Shaping an antibody to fit streptococcal EIIB

A phenylalanine on a β-strand is the lone aromatic residue in this site on the PTS transporter subunit EIIB from Streptococcus. Around it lie further strand residues, loops and a polar stretch of helix. The binder is an antibody Fv. All structures and binding effects here come from computation, and none is an experimental measurement.

Target sequence: MASNTEIAKQVINAIGGASNVRSVAHCATRLRVMVKDETVIDKNTVENIEKVQGAFFNSGQYQIIFGTGTVNKIYDEVVAQGLTTTSNSDQKAAAATQGTAYQRAIRTF

Starting design: VH: EVQLVESGGGLVQPGGSLRLSCAASGFTFSDSSMHWVRQAPGKGLEWVAYILIDAGVTSYADSVKGRFTISADTSKNTAYLQMNSLRAEDTAVYYCARDDLSLGGAIPYWGQGTLVTVSS VL: DIQMTQSPSSLSASVGDRVTITCRASQSINDRLAWYQQKPGKAPKLLIYSASSLQSGVPSRFSGSRSGTDFTLTISSLQPEDFATYYCQQERGFTSTFGQGTKVEIK

Predicted starting complex, target first:
Amino acid sequence: MASNTEIAKQVINAIGGASNVRSVAHCATRLRVMVKDETVIDKNTVENIEKVQGAFFNSGQYQIIFGTGTVNKIYDEVVAQGLTTTSNSDQKAAAATQGTAYQRAIRTF
Amino acid sequence: EVQLVESGGGLVQPGGSLRLSCAASGFTFSDSSMHWVRQAPGKGLEWVAYILIDAGVTSYADSVKGRFTISADTSKNTAYLQMNSLRAEDTAVYYCARDDLSLGGAIPYWGQGTLVTVSS
Amino acid sequence: DIQMTQSPSSLSASVGDRVTITCRASQSINDRLAWYQQKPGKAPKLLIYSASSLQSGVPSRFSGSRSGTDFTLTISSLQPEDFATYYCQQERGFTSTFGQGTKVEIK
Repeated sequence: MASNTEIAKQVINAIGGASNVRSVAHCATRLRVMVKDETVIDKNTVENIEKVQGAFFNSGQYQIIFGTGTVNKIYDEVVAQGLTTTSNSDQKAAAATQGTAYQRAIRTF
Repeated sequence: EVQLVESGGGLVQPGGSLRLSCAASGFTFSDSSMHWVRQAPGKGLEWVAYILIDAGVTSYADSVKGRFTISADTSKNTAYLQMNSLRAEDTAVYYCARDDLSLGGAIPYWGQGTLVTVSS
Repeated sequence: DIQMTQSPSSLSASVGDRVTITCRASQSINDRLAWYQQKPGKAPKLLIYSASSLQSGVPSRFSGSRSGTDFTLTISSLQPEDFATYYCQQERGFTSTFGQGTKVEIK
């Protein structure tokens, strides 16, 4: 049985390391991660991490399903490892504006 | 109290279509993931489809891919299974079911089932 | 797809017997396996989740265990109400697979 600390480290490594993470949030059942480069995420490794019940992209977030209770423990370990954290609503807002800012930059020139 | 009530089963000809409904109550529907599981007469359980409702993530058994579609309407607290290009081997009782992530994703909640018969 | 091979397909037993049913997964599923009981005309009932955890309201004579990809459901002392069909089920990612079932009949 891997500890929650070890599970959190495995997640961070599989999503490209702490340097690839913009922010971390959670909802009642899922850890939600906004990353710098989505192509670096090792999706098969994430889905095989102990206590991970599934993972997917939605709304600009990579969402990892841990379930009620477990997600809080994993989130606490992510916080303990020093990653930038935010609320789910603020993370969704940041994800939505990221594409818009890129498209505005292209159009200006 | 969690309740799941299937409806929409019946007799249909091969190649036909049918839509099953699963009316849900007693839990926050939009936060849930739902399954359809079928059982042919005298046979075992066969998982059919999955939906994570708030995200719209879906997945299907190989035997139904391209023919069946799971969906949900949060305004009606109802999940659906649209079944197209039906075959005789699709004859079964169809259960809707709700998993529980606090139980590792196991399925403690089941409806009563609705019978679909595909026959000429 | 992950295949679940359940054995035996049926067995005969007497009240008081110890009953053992096995499932083997075709690849690692960690502890993501559940056991269900089903009686004729009824929906399945969850017995065991996460390989070895007893669902609320289920008698303690039911237990589950795991060794690698081999999973076991044990009924320590069979009761009259335990004559039923039992299924294992894996859930990994967004897919699921049931074993073919084991019918437990009265001897």

Numbering is sequential along each chain. Antibody residues are marked VH or VL, and unmarked residues belong to the target. Each variant is made from, and compared with, the best design so far, called the working design.

At the start, VH Leu52, VH Ala55, VH Val57 and VL Phe94 surround that phenylalanine, Phe56. VH Asp54 forms a salt bridge with Arg30, and VH Leu101 lies against Thr29, Ile65 and Gly67. VL Arg32 hydrogen bonds to the backbone of Glu47 and Val52, and VL Arg92 to Asn48.

What does VH D31I + VL F94L do?

Prediction: The modelled interaction gets stronger. VL Phe94 covered Gly54, Ala55, Phe56 and Ile65, whereas the smaller leucine meets only Phe56. Neither residue at VH 31 makes steady contact. New hydrogen bonds join VH Ala55 to Asn58, VL Ser28 to Asn48 and VL Arg32 to the Ile49 backbone. The Fv may be settling differently, though neither replacement can be credited alone. Both enter the working design.

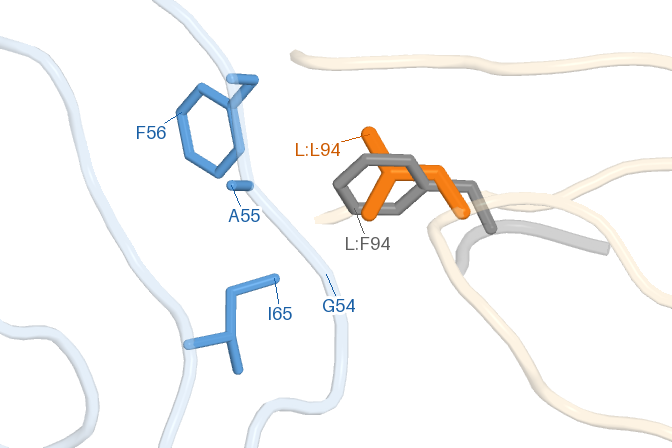
VL F94L beside target Gly54, Ala55, Phe56 and Ile65, with the old side chain gray, the new one orange and target residues blue. Dashes in these pictures mark polar contacts in a single prediction; the text goes by what most predictions agree on, which may be fewer bonds.

How does VH D54Y + VH A55G fare?

Prediction: The pair is predicted to diminish binding sharply, and no reliable binding arrangement emerges. Tyrosine lacks the charge that paired VH Asp54 with Arg30. Glycine removes the methyl group of VH Ala55, a residue that touched Phe56 and bonded through its backbone to Asn58. Either loss could matter.

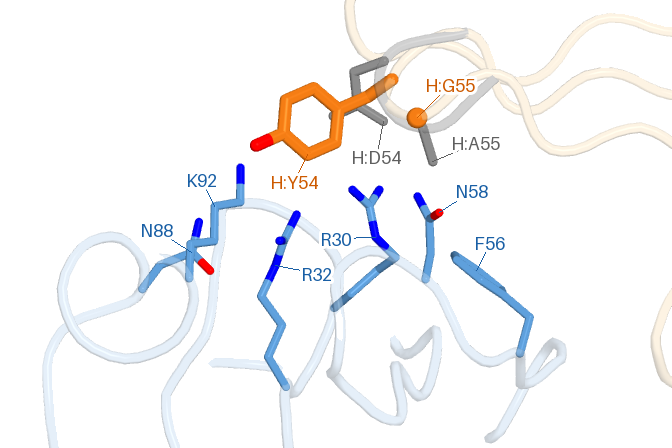
VH D54Y + VH A55G laid onto the earlier design's pose, near target Arg30, Phe56 and Asn58.

What about VH D54E + VH G105Y?

Prediction: The modelled interaction gets weaker. The longer glutamate keeps the Arg30 salt bridge. VH Gly105 had a backbone hydrogen bond to Gln53, while the tyrosine rests against Gln53 and bonds to the backbone of Lys51 and Val52. Despite some gains elsewhere, VH Leu101 leaves Gly67, VL Ser28 releases Asn48 and VL Gly93 loses its backbone bond with Gln53. Accommodating the larger side chains may disturb their neighbors.

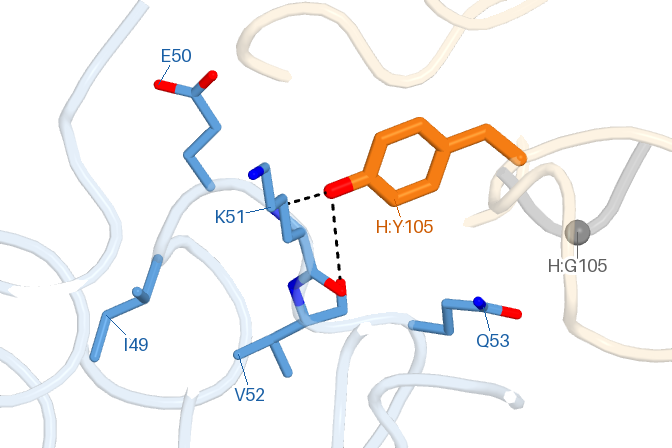
VH G105Y beside target Lys51, Val52 and Gln53.

What follows from VL N30K + VL R92Y?

Prediction: These replacements are predicted to destabilize the complex severely, leaving its geometry uncertain. In the working design, VL Asn30 bonds to the Asn48 backbone, and VL Arg92 bonds to Asn44 and forms a salt bridge with Glu47. Tyrosine cannot supply that positive charge, and lysine has a different reach from asparagine. Both grips on the helix change at once, so their effects cannot be separated.

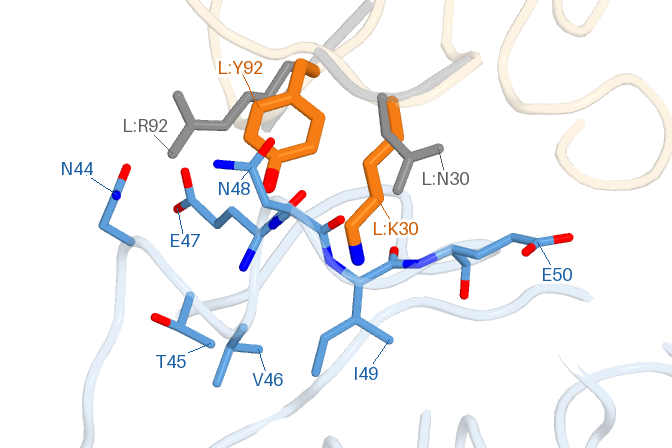
VL N30K + VL R92Y laid onto the earlier design's pose, near target Asn44, Glu47 and Asn48.

What happens with VL R92K alone?

Prediction: Lysine is predicted to diminish binding. It bonds to Asn48 in place of arginine's links to Asn44 and Glu47, and VL Ser28 loses its own bond to Asn48. The charge is unchanged, which suggests that arginine's broad guanidinium group is better at spanning neighboring turns of the helix.

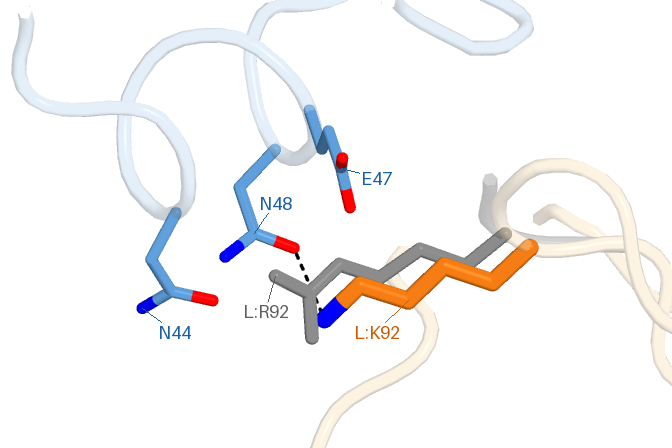
VL R92K beside target Asn44, Glu47 and Asn48.

How does the complex respond to VL G93D?

Prediction: The modelled interaction gets much weaker, with no dependable placement of the Fv. VL Gly93 made a backbone-to-backbone hydrogen bond with Gln53. Aspartate adds bulk at this close approach and brings a negative charge near Glu47, so crowding and repulsion are both plausible causes.

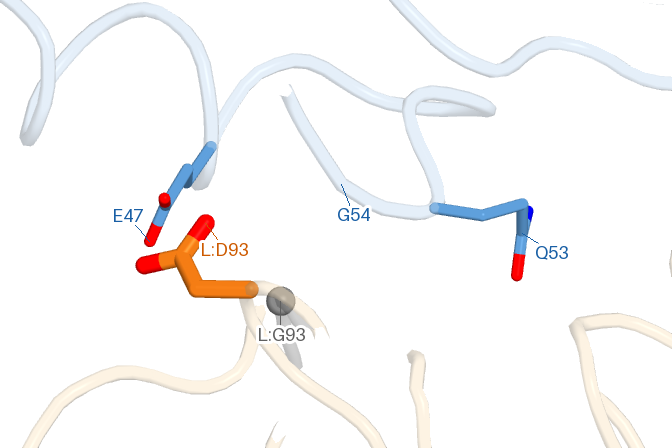
VL G93D laid onto the earlier design's pose, near target Glu47, Gln53 and Gly54.

What is the effect of VL R32S + VL L94H?

Prediction: A large loss of binding is predicted, and the model settles on no clear arrangement. VL Arg32 reached the backbone of Glu47, Ile49 and Val52, a span that serine is probably too short to cover. Histidine also puts a more polar group where VL Leu94 met Phe56. Both could contribute.

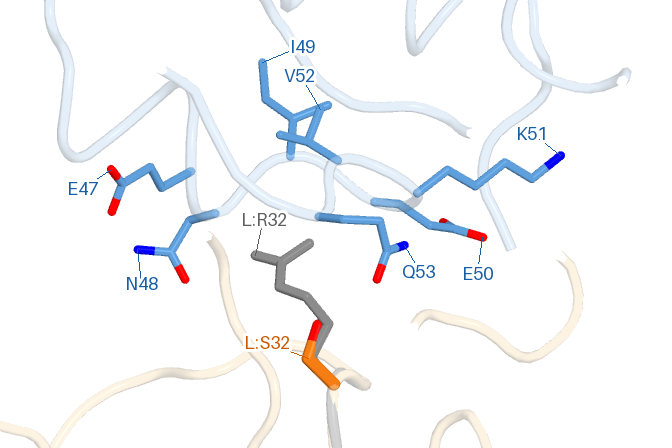
VL R32S laid onto the earlier design's pose, near the target stretch from Glu47 to Gln53.

And VL R32S + VL G93S?

Prediction: This combination is predicted to destabilize the complex greatly, again without a trustworthy structure. It removes the same arginine and adds a side chain where VL Gly93 bonded to Gln53. The shared VL R32S is a natural suspect, but neither variant isolates it.

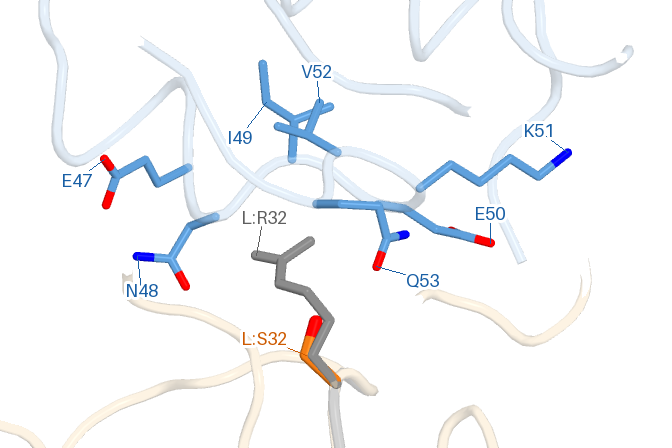
VL R32S laid onto the earlier design's pose, with target Glu47, Ile49, Val52 and their neighbors.

What does VH A55G do by itself?

Prediction: The modelled interaction gets far weaker, and the Fv's position becomes uncertain. Glycine could still offer a backbone bond to Asn58, but it has no methyl group to set against Phe56 and may loosen the loop. This replacement could by itself account for the earlier result with VH D54Y + VH A55G, leaving the tyrosine's effect unknown.

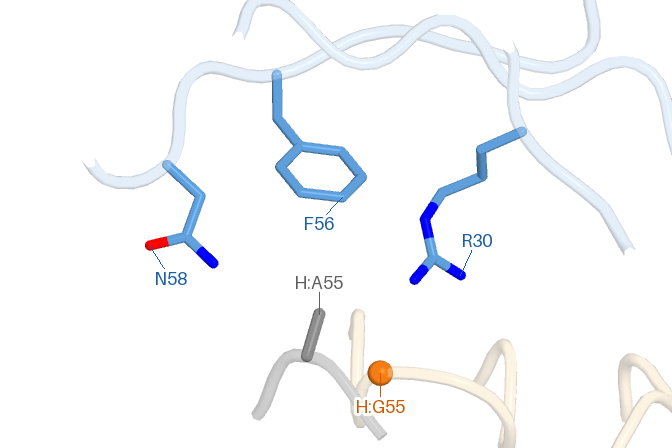
VH A55G near target Arg30, Phe56 and Asn58.

Where does VH T28N + VL E91I lead?

Prediction: The pair is predicted to boost binding. VH 28 has no lasting target contact before or after, and VL 91 only grazes Gln53 as either residue. The backbone bond between VL Gly93 and Gln53 actually disappears, so the contacts do not explain the gain. Both replacements are carried forward.

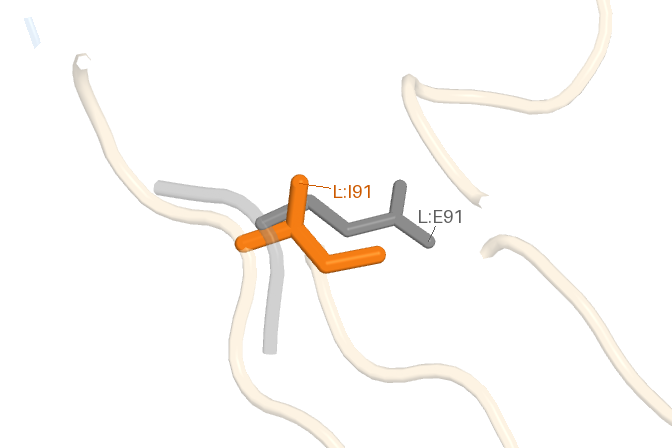
VL E91I, with no target residue close enough to be drawn.

What comes of VH D54E + VL G93N?

Prediction: These replacements are predicted to destabilize the complex. Glutamate again preserves the Arg30 salt bridge. Where VL Gly93 only brushed the target, asparagine contacts Glu47 and bonds to both it and the Ala55 backbone. VH Ile31 and VH Leu52 also gain packing, but the bonds from VL Arg92 to Asn44 and VL Ser28 to Asn48 are lost. The new contacts may displace better ones, although the longer VH side chain could share the blame.

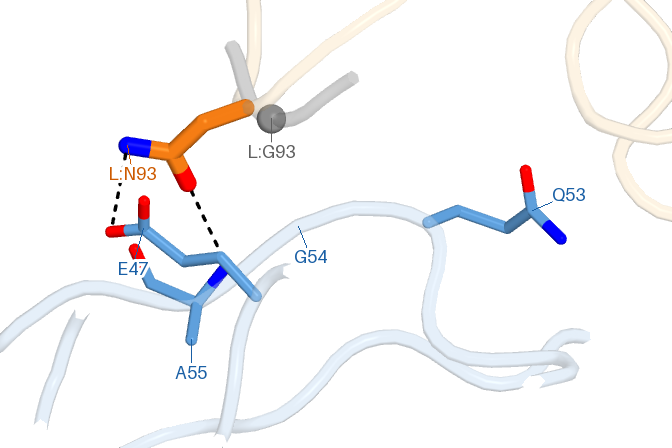
VL G93N beside target Glu47, Gln53, Gly54 and Ala55.

How does VL R32Q compare?

Prediction: Glutamine is predicted to diminish binding substantially. It keeps the bond to the Val52 backbone but gives up those to Glu47 and Ile49, along with packing against Asn48. At Asn48, VL Arg92 gains a bond and VL Ser28 loses one. Backbone carbonyls near the end of a helix suit a long, positive hydrogen bond donor, which would explain both this result and those containing VL R32S.

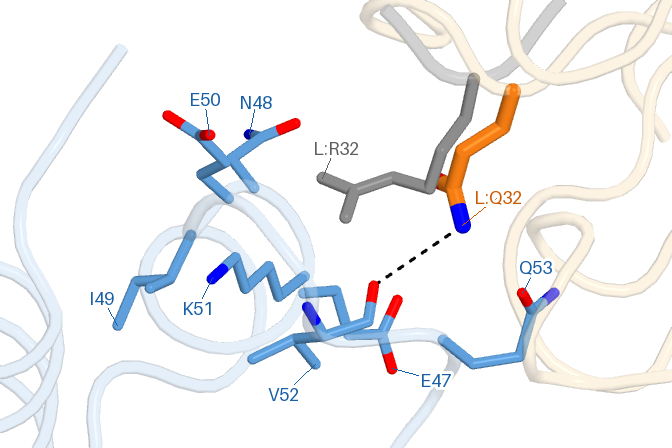
VL R32Q beside the target stretch from Glu47 to Gln53.

What does VL R92K do in the current working design?

Prediction: Once more, the modelled interaction gets weaker. Arginine bonded to Asn44 and lay against Glu47 and Asn48, while lysine only bonds to Asn48. VL Gly93 regains its Gln53 bond and VL Ser28 loses its Asn48 bond. The preference for arginine holds in both backgrounds.

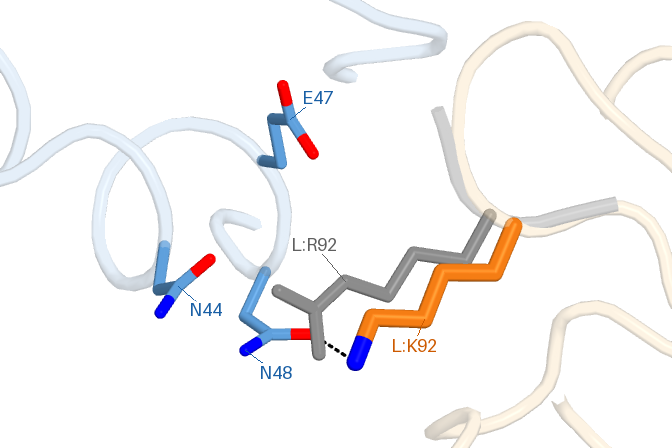
VL R92K near target Asn44, Glu47 and Asn48.

What about VL S28N?

Prediction: Predicted binding is essentially unchanged, and the working design keeps serine. Asparagine merely skims Asn48, where serine made a hydrogen bond. That bond therefore seems dispensable, and its loss probably does not explain the earlier setbacks.

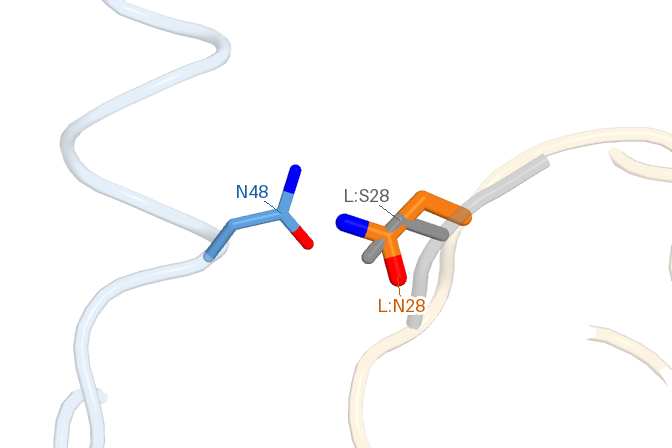
VL S28N beside target Asn48.

How does VH L101F fare?

Prediction: Phenylalanine is predicted to stabilize the complex. At this stage leucine contacts Gln53, Ile65 and Gly67. The ring keeps these and reaches Thr29, while the residue's backbone bonds to Gln53 and VH Leu52 gains contact with Ile65. A broad, flat side chain appears to cover this patch more fully. It joins the working design.

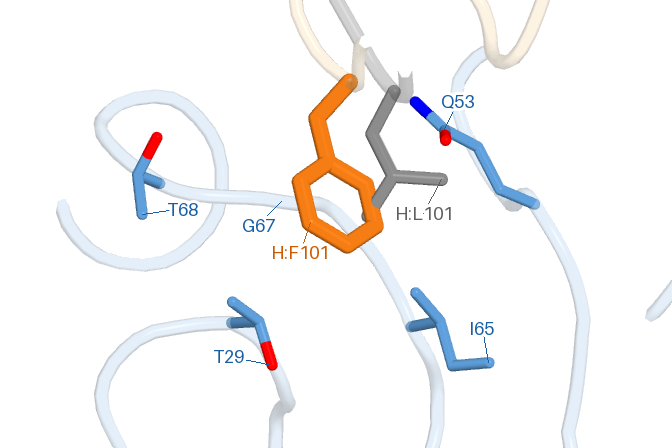
VH L101F among target Thr29, Gln53, Ile65, Gly67 and Thr68.

What results from VH F101Y + VH G104N?

Prediction: The modelled interaction gets stronger. Tyrosine retains the contacts with Thr29, Ile65 and Gly67 and the backbone bond to Gln53, but no longer packs against Gln53. VH Gly104 grazed Gln53, and asparagine lightly meets Lys51 too. Elsewhere, VH Ile31 now touches Thr29, VL Arg92 lies against Asn48, and VL Arg32 gains packing with Gln53 while losing its Ile49 bond. Neither new side chain shows a hydrogen bond to the target, so the source of the gain is unclear. Both are kept.

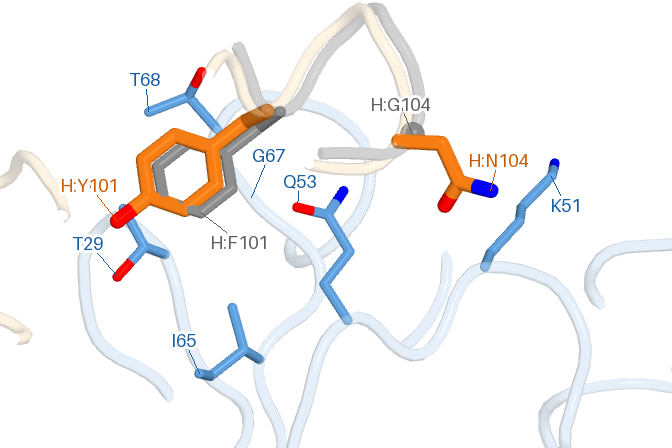
VH F101Y + VH G104N near target Thr29, Lys51, Gln53, Ile65 and Gly67.

That variant is the best overall, carrying VH T28N + D31I + L101Y + G104N and VL E91I + F94L. It is predicted to bind far better than the starting design, and its interface is modelled with confidence.

Final design: VH: EVQLVESGGGLVQPGGSLRLSCAASGFNFSISSMHWVRQAPGKGLEWVAYILIDAGVTSYADSVKGRFTISADTSKNTAYLQMNSLRAEDTAVYYCARDDYSLNGAIPYWGQGTLVTVSS VL: DIQMTQSPSSLSASVGDRVTITCRASQSINDRLAWYQQKPGKAPKLLIYSASSLQSGVPSRFSGSRSGTDFTLTISSLQPEDFATYYCQQIRGLTSTFGQGTKVEIK

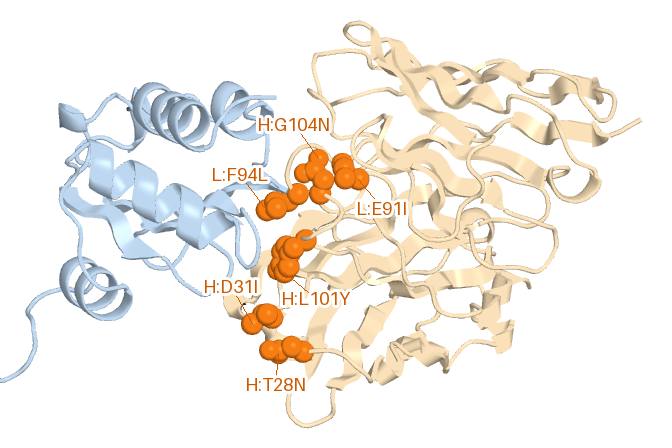
The whole final complex, with the target pale blue, the binder pale orange and side chains that differ from the start as orange spheres.

For this target, the predictions favor a nonpolar surround for Phe56, supplied by VH Leu52, VH Ala55, VH Val57 and VL Leu94. They favor an aromatic ring at VH 101 over Thr29, Ile65 and Gly67, with its backbone bonded to Gln53. An acid at VH 54 pairs with Arg30, and aspartate is the safer choice, though glutamate appears only alongside other replacements. On the polar side, they favor arginine at VL 32 for the backbone around Val52 and at VL 92 for Asn44 and Glu47, with VL Asn30 bonding to Asn48.

They disfavor shortening either arginine, even when the charge is kept, reducing VH Ala55 to glycine, and placing an acid at VL 93, where glycine remains the best supported choice. Extra hydrogen bonds deserve caution when they come at the expense of these established contacts.